Designing a nanobody against truncated hemoglobin GlbN

The target is GlbN, the group 1 truncated hemoglobin of Mycobacterium tuberculosis. The site is a helical surface where small and hydrophobic residues lie among polar ones.

Target sequence: MGLLSRLRKREPISIYDKIGGHEAIEVVVEDFYVRVLADDQLSAFFSGTNMSRLKGKQVEFFAAALGGPEPYTGAPMKQVHQGRGITMHHFSLVAGHLADALTAAGVPSETITEILGVIAPLAVDVTSGESTTAPV

Starting nanobody: QGQLVESGGGLVQPGGSLRLSCADAGDISSYPYYAWYRQAPGKERELVARIIGDSITDYADFVKGRFTISRDNAKSTLYLQMNSLKPEDTAMYYCARELISSSRPAYWGQGTRVTVSA

Computed backbone of the complex, before any changes:
């Protein structure tokens, strides 16, 4: 369903549409992984990983998470990440690299904050040992 | 050149609370994330907390749930709510604007002093 069809149905413009749709997400995901693989606190997590396949799944995931029309066909986030030893520190580094990739793609800072708000709940699924502890 | 201005420090009894504020009037070319650092006399400056966006946070182990970092993007203001303060929390507290590199803050303010004593 394209942007014009969604406007005729009076749906809010998604973050996906605001940043330029599938092609913008592809650009961001490519740049994001360049930054992540250059970070020596993160790069070991990707040893032996098929990066082309991972990037494809991340494009699908991001598109769906930001309100795009395409289905996400990958495994649940918790299943993919469990047992990897990912901490909240690692998650914060990843979030920082995502923010920088979005900035480089020209996304305004208000929209970057929105995107990070969509991503923040994934910390529960991605990190080890934080799923049962909530700040008071 | 951006400037960071900390406030809210002071003298407080053990078990007390303080809320530190940091105003950022700066402009930078990349999306920043913010942090609080502290430095006790004779010790190295150490990370207390960092925030990316509104809710992605990372805390030093010694915080143990006592402090909360937050930001108000409309006011360009960063906060550190400090509860259950201990004498060991006595330090100069610095707000920092970090670039995406996680190795060092890009710059920070002049600090605000927190003293916790009976």
């Amino acid at each position: 369903m394209g942007l014009l069809s969604r406007l005729r149905k009076r749906e809010p413009i998604s973050i996906y549409d605001k940043i330029g749709g599938h092609e913008a997400i592809e650009v961001v995901v490519e740049d994001f992984y360049v930054r992540v693989l250059a970070d020596d606190q993160l790069s070991a997590f990707f040893s032996g990983t098929n990066m082309s396949r991972l990037k494809g799944k991340q494009v699908e995931f991001f598109a769906a998470a930001l309100g795009g029309p395409e289905p996400y066909t990958g495994a649940p986030m918790k299943q993919v990440h469990q047992g990897r030893g990912i901490t909240m520190h690692h998650f914060s580094l990843v979030a920082g690299h995502l923010a920088d990739a979005l900035t480089a793609a020209g996304v305004p800072s208000e929209t970057i904050t929105e995107i990070l708000g969509v991503i923040a709940p994934l910390a529960v699924d991605v990190t080890s040992g934080e799923s049962t502890t909530a700040p008071v | 050149q951006g400037q960071l201005v900390e406030s809210g420090g002071g003298l407080v009894q053990p078990g007390g609370s303080l809320r530190l504020s940091c105003a950022d009037a700066g402009d930078i070319s990349s999306y920043p994330y913010y942090a609080w650092y502290r430095q006790a006399p004779g010790k190295e400056r150490e990370l207390v907390a960092r925030i990316i966006g509104d809710s992605i946070t990372d805390y030093a182990d010694f915080v143990k749930g006592r402090f909360t970092i937050s930001r108000d993007n409309a006011k360009s203001t960063l906060y550190l709510q400090m509860n259950s303060l201990k004498p060991e929390d006595t330090a100069m507290y610095y707000c920092a604007r970090e670039l995406i590199s996680s190795s060092r803050p890009a710059y920070w303010g002049q600090g605000t002093r927190v003293t916790v004593s009976a």

Numbered sequentially, as both chains are here, the site runs along target residues M88 to T103 and S109 to A120. All structures and outcomes are computed predictions, judged at the interface, rather than measurements. Each design modifies the incumbent, the best binder so far.

Q: What do P32N/L99R, in CDR1 and CDR3, do to the starting nanobody?

A: The prediction is about level, so the start remains the incumbent. Unlike the proline, binder N32 rests steadily against target S109 and I112 and hydrogen-bonds to T113. Binder Y31 loses those same contacts, suggesting an even trade. Binder R99 only grazes target D100.

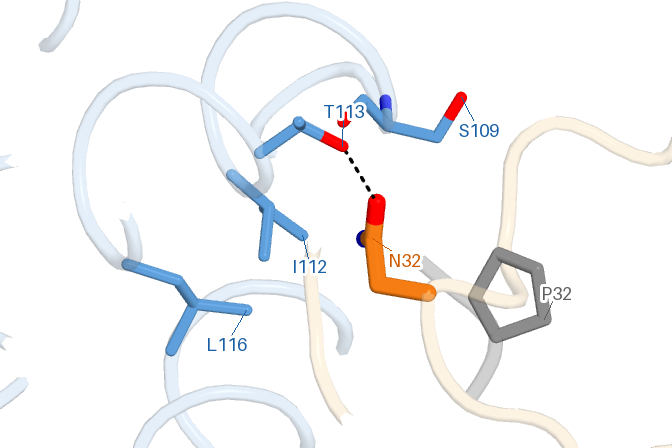
P32N with the old binder overlaid on the new pose: old side chain gray, new orange, and target S109, I112, T113 and L116 blue. In every panel, a dashed line is a polar contact in that particular model; the description keeps to bonds found in a majority of the models.

Q: What about S30R/Y34T, both in CDR1?

A: This comes out far behind in the prediction. Binder S30 only brushes target D100 and T103 beforehand, and Y34 has no lasting contact. The new design cannot be placed reliably, so contacts offer no explanation.

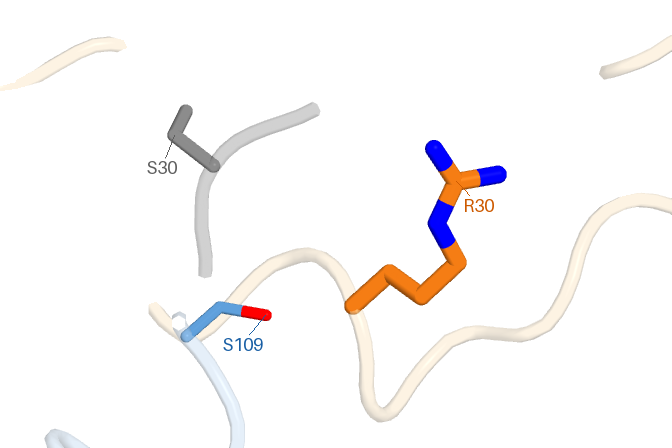
S30R near target S109, with the old binder overlaid on the new pose.

Q: How does Y33F/I100T, in CDR1 and CDR3, fare?

A: It comes out ahead in the prediction and becomes the incumbent. Binder Y33 hardly reaches target L93, whereas F33 lies against G96 and A99. Binder residue 100 leaves target G96, the pose shifts, and binder D58 gains a hydrogen bond to target S92. A ring without its hydroxyl may suit this small nonpolar patch, though neither substitution is tested alone.

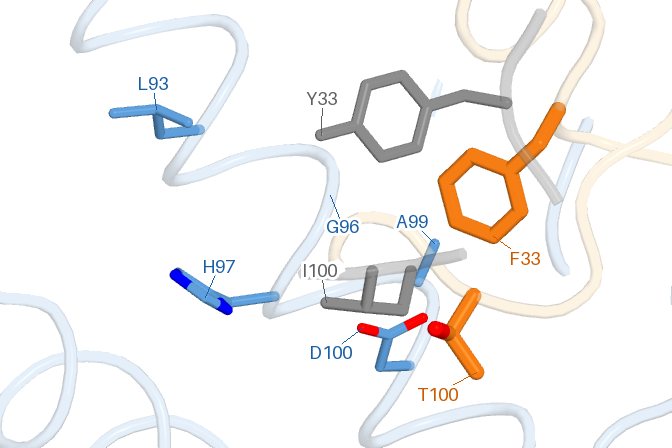
Y33F/I100T beside target L93, G96, A99 and D100.

Q: What follows from I56V/D58H in CDR2?

A: The calculation strongly disfavors it, and no dependable pose emerges. In the incumbent, I56 covers target F91, S92, A95, L116 and A120, while binder D58 hydrogen-bonds to target H89 and S92. Shrinking the hydrophobe and removing the carboxylate may undermine both anchors.

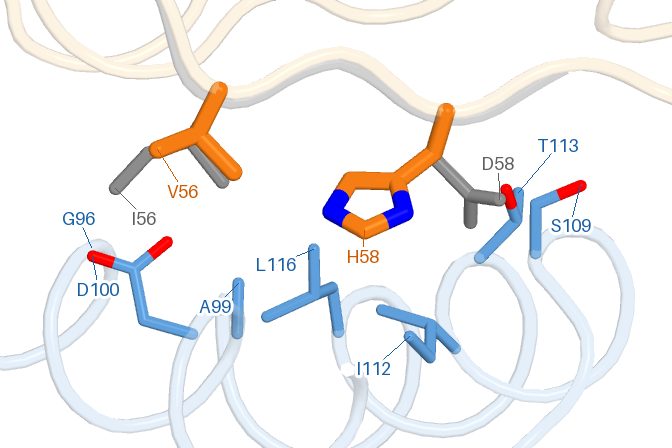
I56V/D58H, old binder overlaid on the new pose, with target residues including G96, D100 and L116.

Q: And if P32N is paired with a CDR3 substitution, as P32N/R104G?

A: The modelled interaction gets stronger, and both are carried forward. Where proline only skims the surface, binder N32 hydrogen-bonds to target S109 and T113 and leans on L116. Binder S29 adds a backbone bond to target S109, while binder residue 104 has no steady contact either way. The amide plausibly helps, but its earlier level result suggests that context or the partner substitution matters.

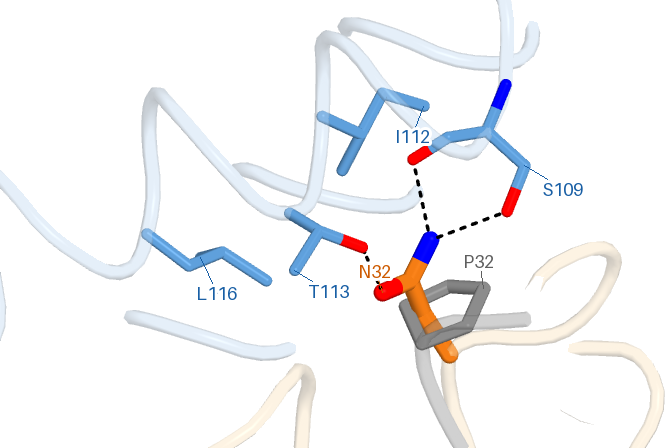
P32N among target S109, I112, T113 and L116.

Q: Where does S30Q/I52L, in CDR1 and CDR2, land?

A: Behind the incumbent in the prediction. Binder residue 30 loses its backbone bond to target S109, and binder residue 52 trades target S92 for A95 and L116. Binder N32 and F33 each lose a contact too, so the new shapes may unsettle CDR1.

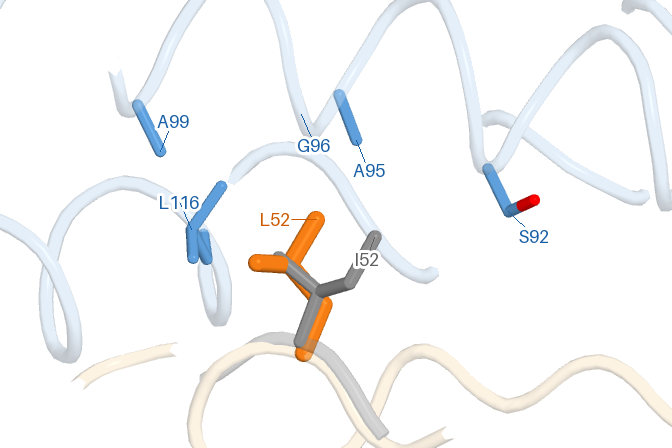
I52L beside target S92, A95 and L116.

Q: What happens with two histidines, I52H/S102H, in CDR2 and CDR3?

A: The design is predicted to bind much more weakly, and its pose is uncertain. Binder I52 had rested on target S92, while binder S102 scarcely met target D100. A polar ring may fit poorly in the isoleucine's place.

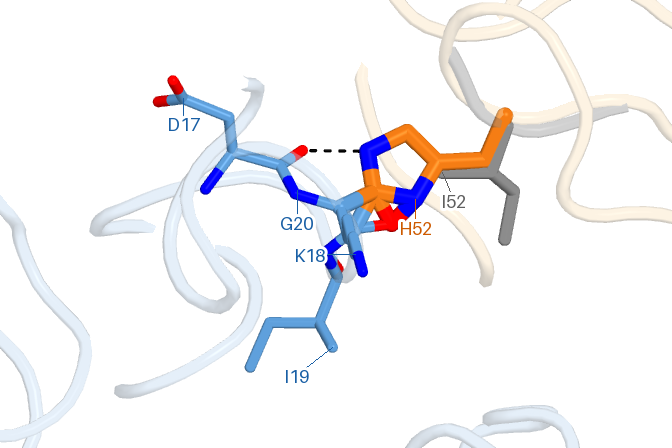
I52H with target D17, K18, I19 and G20, the old binder overlaid on the new pose.

Q: How about N32P/G53T, in CDR1 and CDR2?

A: The modelled interaction gets far weaker. Binder P32 touches target T113 but cannot supply the amide's hydrogen bonds. Binder T53 fits against target T113 and L116, yet binder I56 loses target A95 and L116, perhaps displaced by the added bulk.

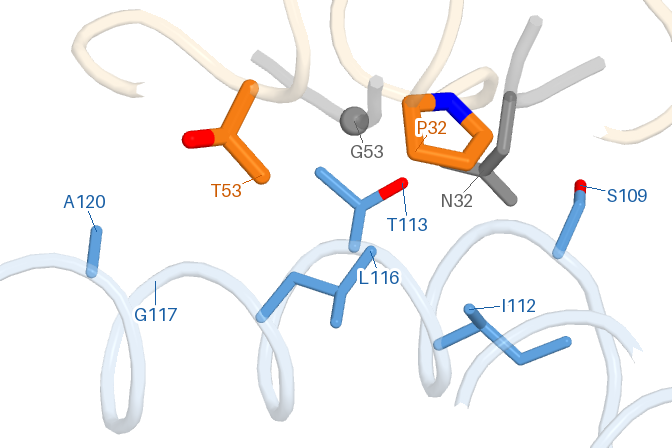
N32P/G53T near target S109, T113 and L116.

Q: What does R50H/S101H, in CDR2 and CDR3, change?

A: It is expected to hurt. Binder H50 preserves a hydrogen bond to target S92. Binder H101 keeps the backbone bond to target D100 but lacks serine's side-chain bond, and CDR1 loses bonds to target S109. Those polar losses may outweigh the contacts gained elsewhere.

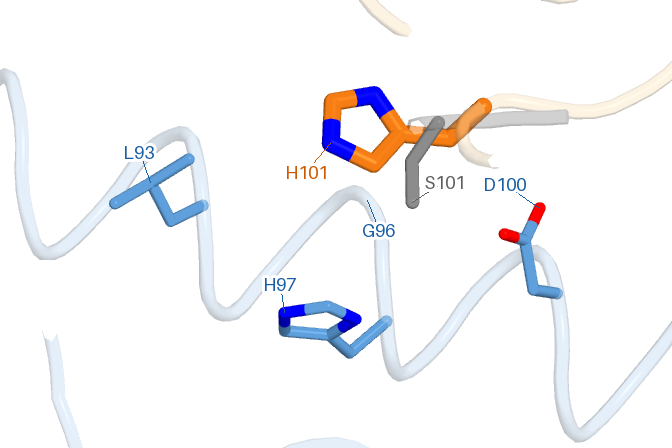
S101H beside target L93, G96, H97 and D100.

Q: And S55T/S102G, in the same loops?

A: The calculation disfavors it. Binder residue 55 still just grazes target A120, and binder residue 102 loses a faint touch on target D100. The cost may be indirect, since binder S29, N32 and S101 each lose a hydrogen bond.

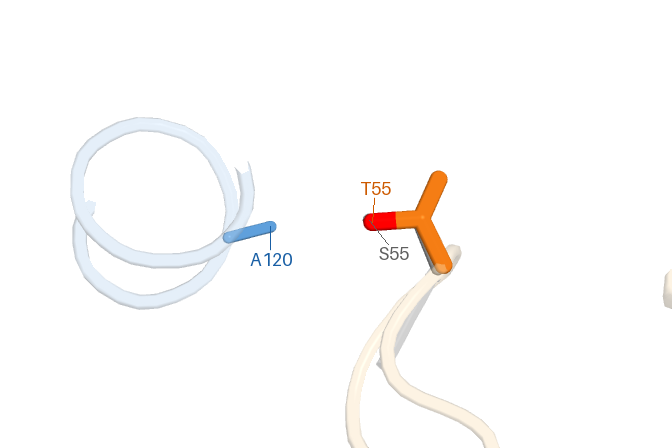
S55T near target A120.

Q: What comes of S29Y/R50G, in CDR1 and CDR2?

A: It falls far behind in the prediction, with no trustworthy placement. In the incumbent, S29 bonds through its backbone to target S109, and R50 bonds to target S92. Added bulk at one position or a missing side chain at the other could be responsible.

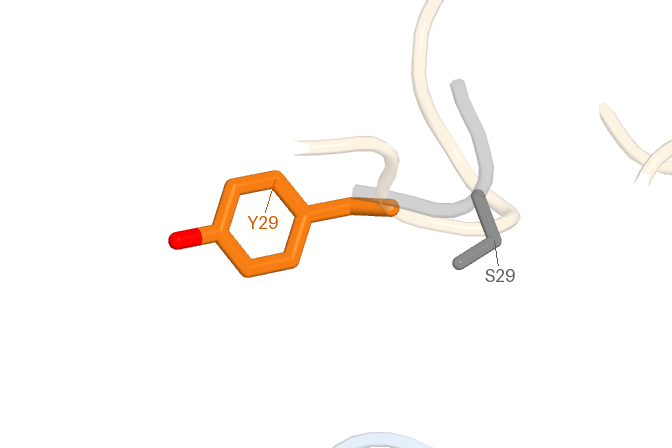
S29Y, old binder overlaid on the new pose, with no target residue near enough to draw.

Q: How do the CDR2 neighbors G53I/D54N perform?

A: Predicted binding is weaker. Binder I53 reaches target T113 and L116, while binder residue 54 lets go of T113. Binder S29 and N32 lose their bonds to target S109. As with threonine, filling the glycine's space may cost contacts elsewhere.

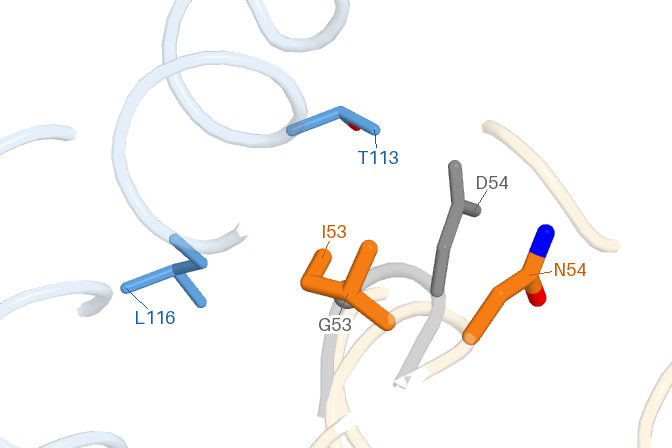
G53I/D54N beside target T113 and L116.

Q: What about F33H/I52W, in CDR1 and CDR2?

A: This is expected to hurt greatly, and the pose is unresolved. Binder F33 had covered target G96 and A99, with binder I52 on target S92. A more polar ring and a much larger one may suit that close packing poorly.

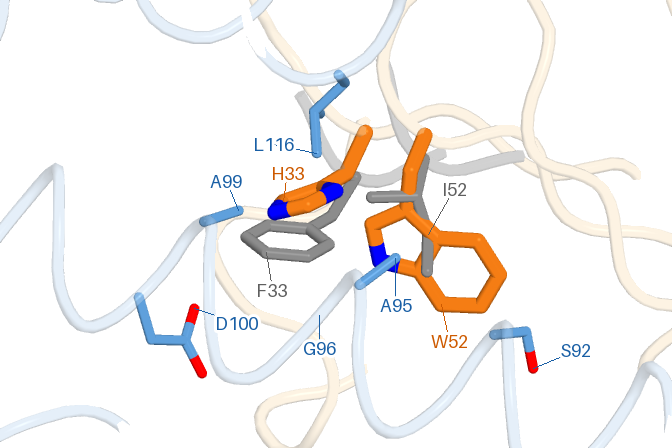
F33H/I52W with target S92, A95, G96 and A99.

Q: Where does D58S/T100R, in CDR2 and CDR3, stand?

A: It is heavily disfavored by the calculation. Binder S58 retains a hydrogen bond to target S92 but loses aspartate's bond to H89 and its packing against both. Binder R100, like threonine, merely brushes target D100. Serine is perhaps too short to bridge the pair.

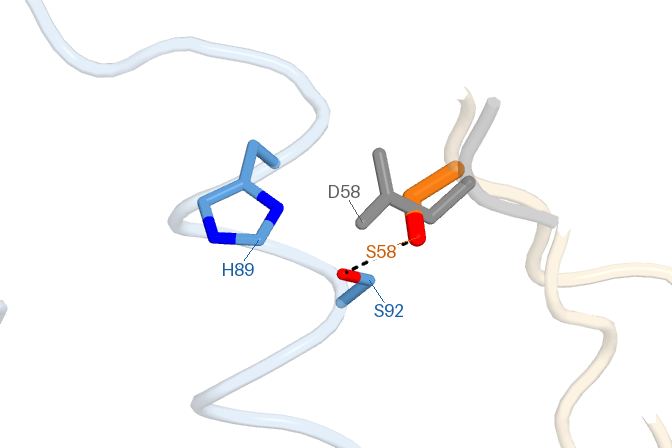
D58S beside target H89 and S92.

Q: What do N32L/S101P, in CDR1 and CDR3, do?

A: They weaken the modelled interaction. Binder L32 meets target I112 but gives up the bonds to S109 and T113. Binder P101 stays on target G96 but, lacking a hydroxyl and a backbone NH, loses both bonds to D100. Nonpolar contact apparently does not compensate.

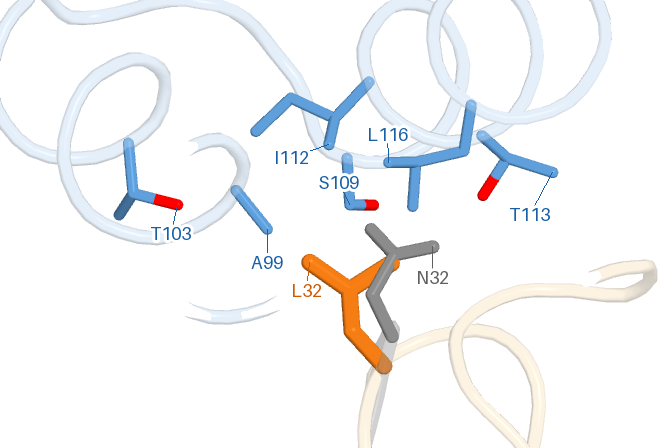
N32L among target S109, I112, T113 and L116.

Q: And larger CDR3 side chains, S101F/S102R?

A: The calculation rates them about even, and the incumbent stays. Binder F101 spreads over target L93, G96 and H97, keeping only the backbone bond to D100. Binder R102 forms a salt bridge with target D39. These gains may be offset as binder F33 leaves target G96 and binder S29 releases target S109.

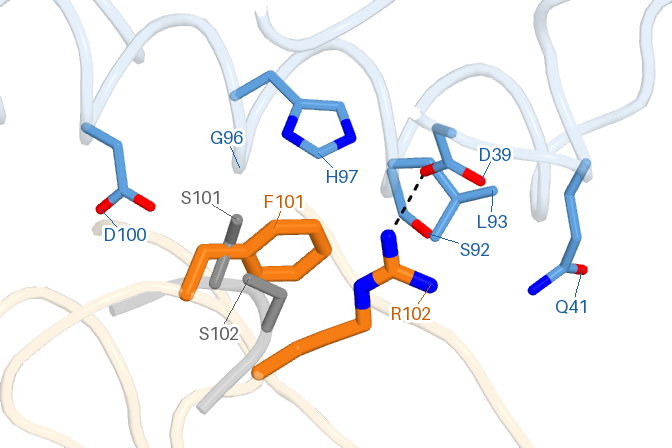
S101F/S102R with target D39, L93, G96, H97 and D100.

Q: What does S30R/Y34T do on the present incumbent?

A: It is predicted to bind more tightly and takes over. Binder R30 loses serine's backbone bond to target S109, and binder T34 makes no steady contact. Binder N32 exchanges its bonds to target S109 and T113 for one to T103, nestling against A99 and I112. The pair that fell far behind earlier may act indirectly, reseating CDR1 in a way that depends on the intervening substitutions.

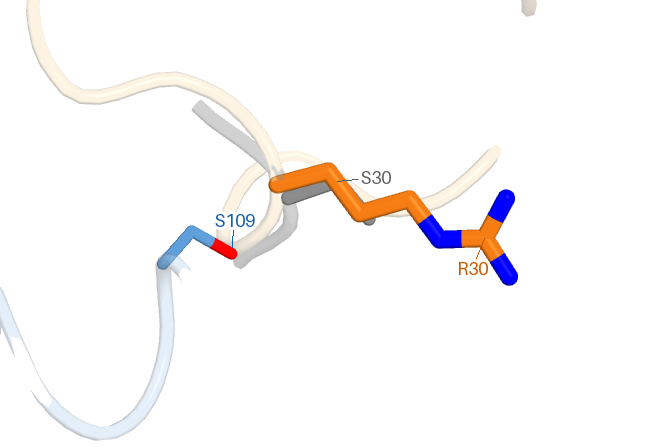
S30R near target S109.

Q: How does R30S/F33T, within CDR1, compare?

A: It comes out behind in the prediction. Binder residue 30 skims target S109 either way. Binder F33 lies on target G96 and D100, whereas T33 hardly reaches G96, and binder S101 loses a bond to target D100. The missing ring is the likelier cause.

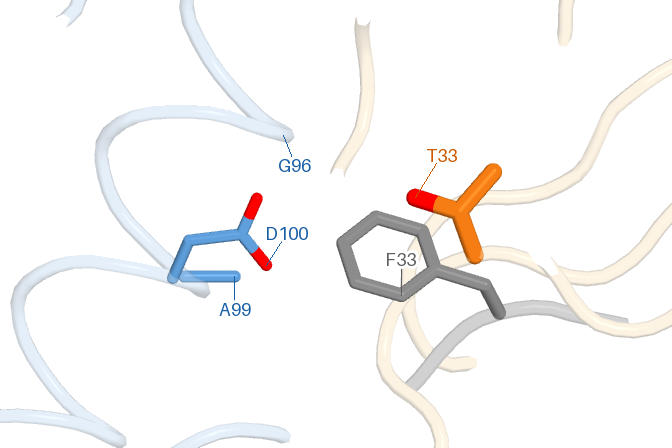
F33T beside target G96, A99 and D100.

The best design overall carries S30R/P32N/Y33F/Y34T/I100T/R104G. It is far ahead of the start in the prediction, with a confidently modelled interface.

Final sequence: QGQLVESGGGLVQPGGSLRLSCADAGDISRYNFTAWYRQAPGKERELVARIIGDSITDYADFVKGRFTISRDNAKSTLYLQMNSLKPEDTAMYYCARELTSSSGPAYWGQGTRVTVSA

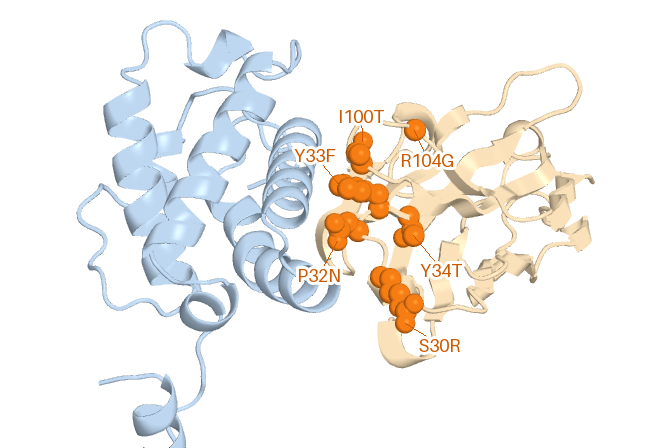
The final complex, target pale blue and binder pale orange, with side chains that differ from the start as orange spheres.

For this target, the predictions favor hydrophobic packing flanked by hydrogen bonds. The packing comes from a phenyl ring at binder position 33, over target G96, and isoleucines at binder 52 and 56, against target S92, A95 and L116. Around them, binder D58 bridges target H89 and S92, binder N32 offers an amide to target T103, and the backbone of binder S29 holds target S109. Binder S101 bonds twice to target D100, although phenylalanine there, paired with R102, does about as well.

The predictions disfavor designs that replace binder F33, I52, I56 or D58, add bulk at G53, or remove the amide at 32. Because substitutions come in pairs, these preferences are inferences, and the same pair can fare very differently once its neighbors change.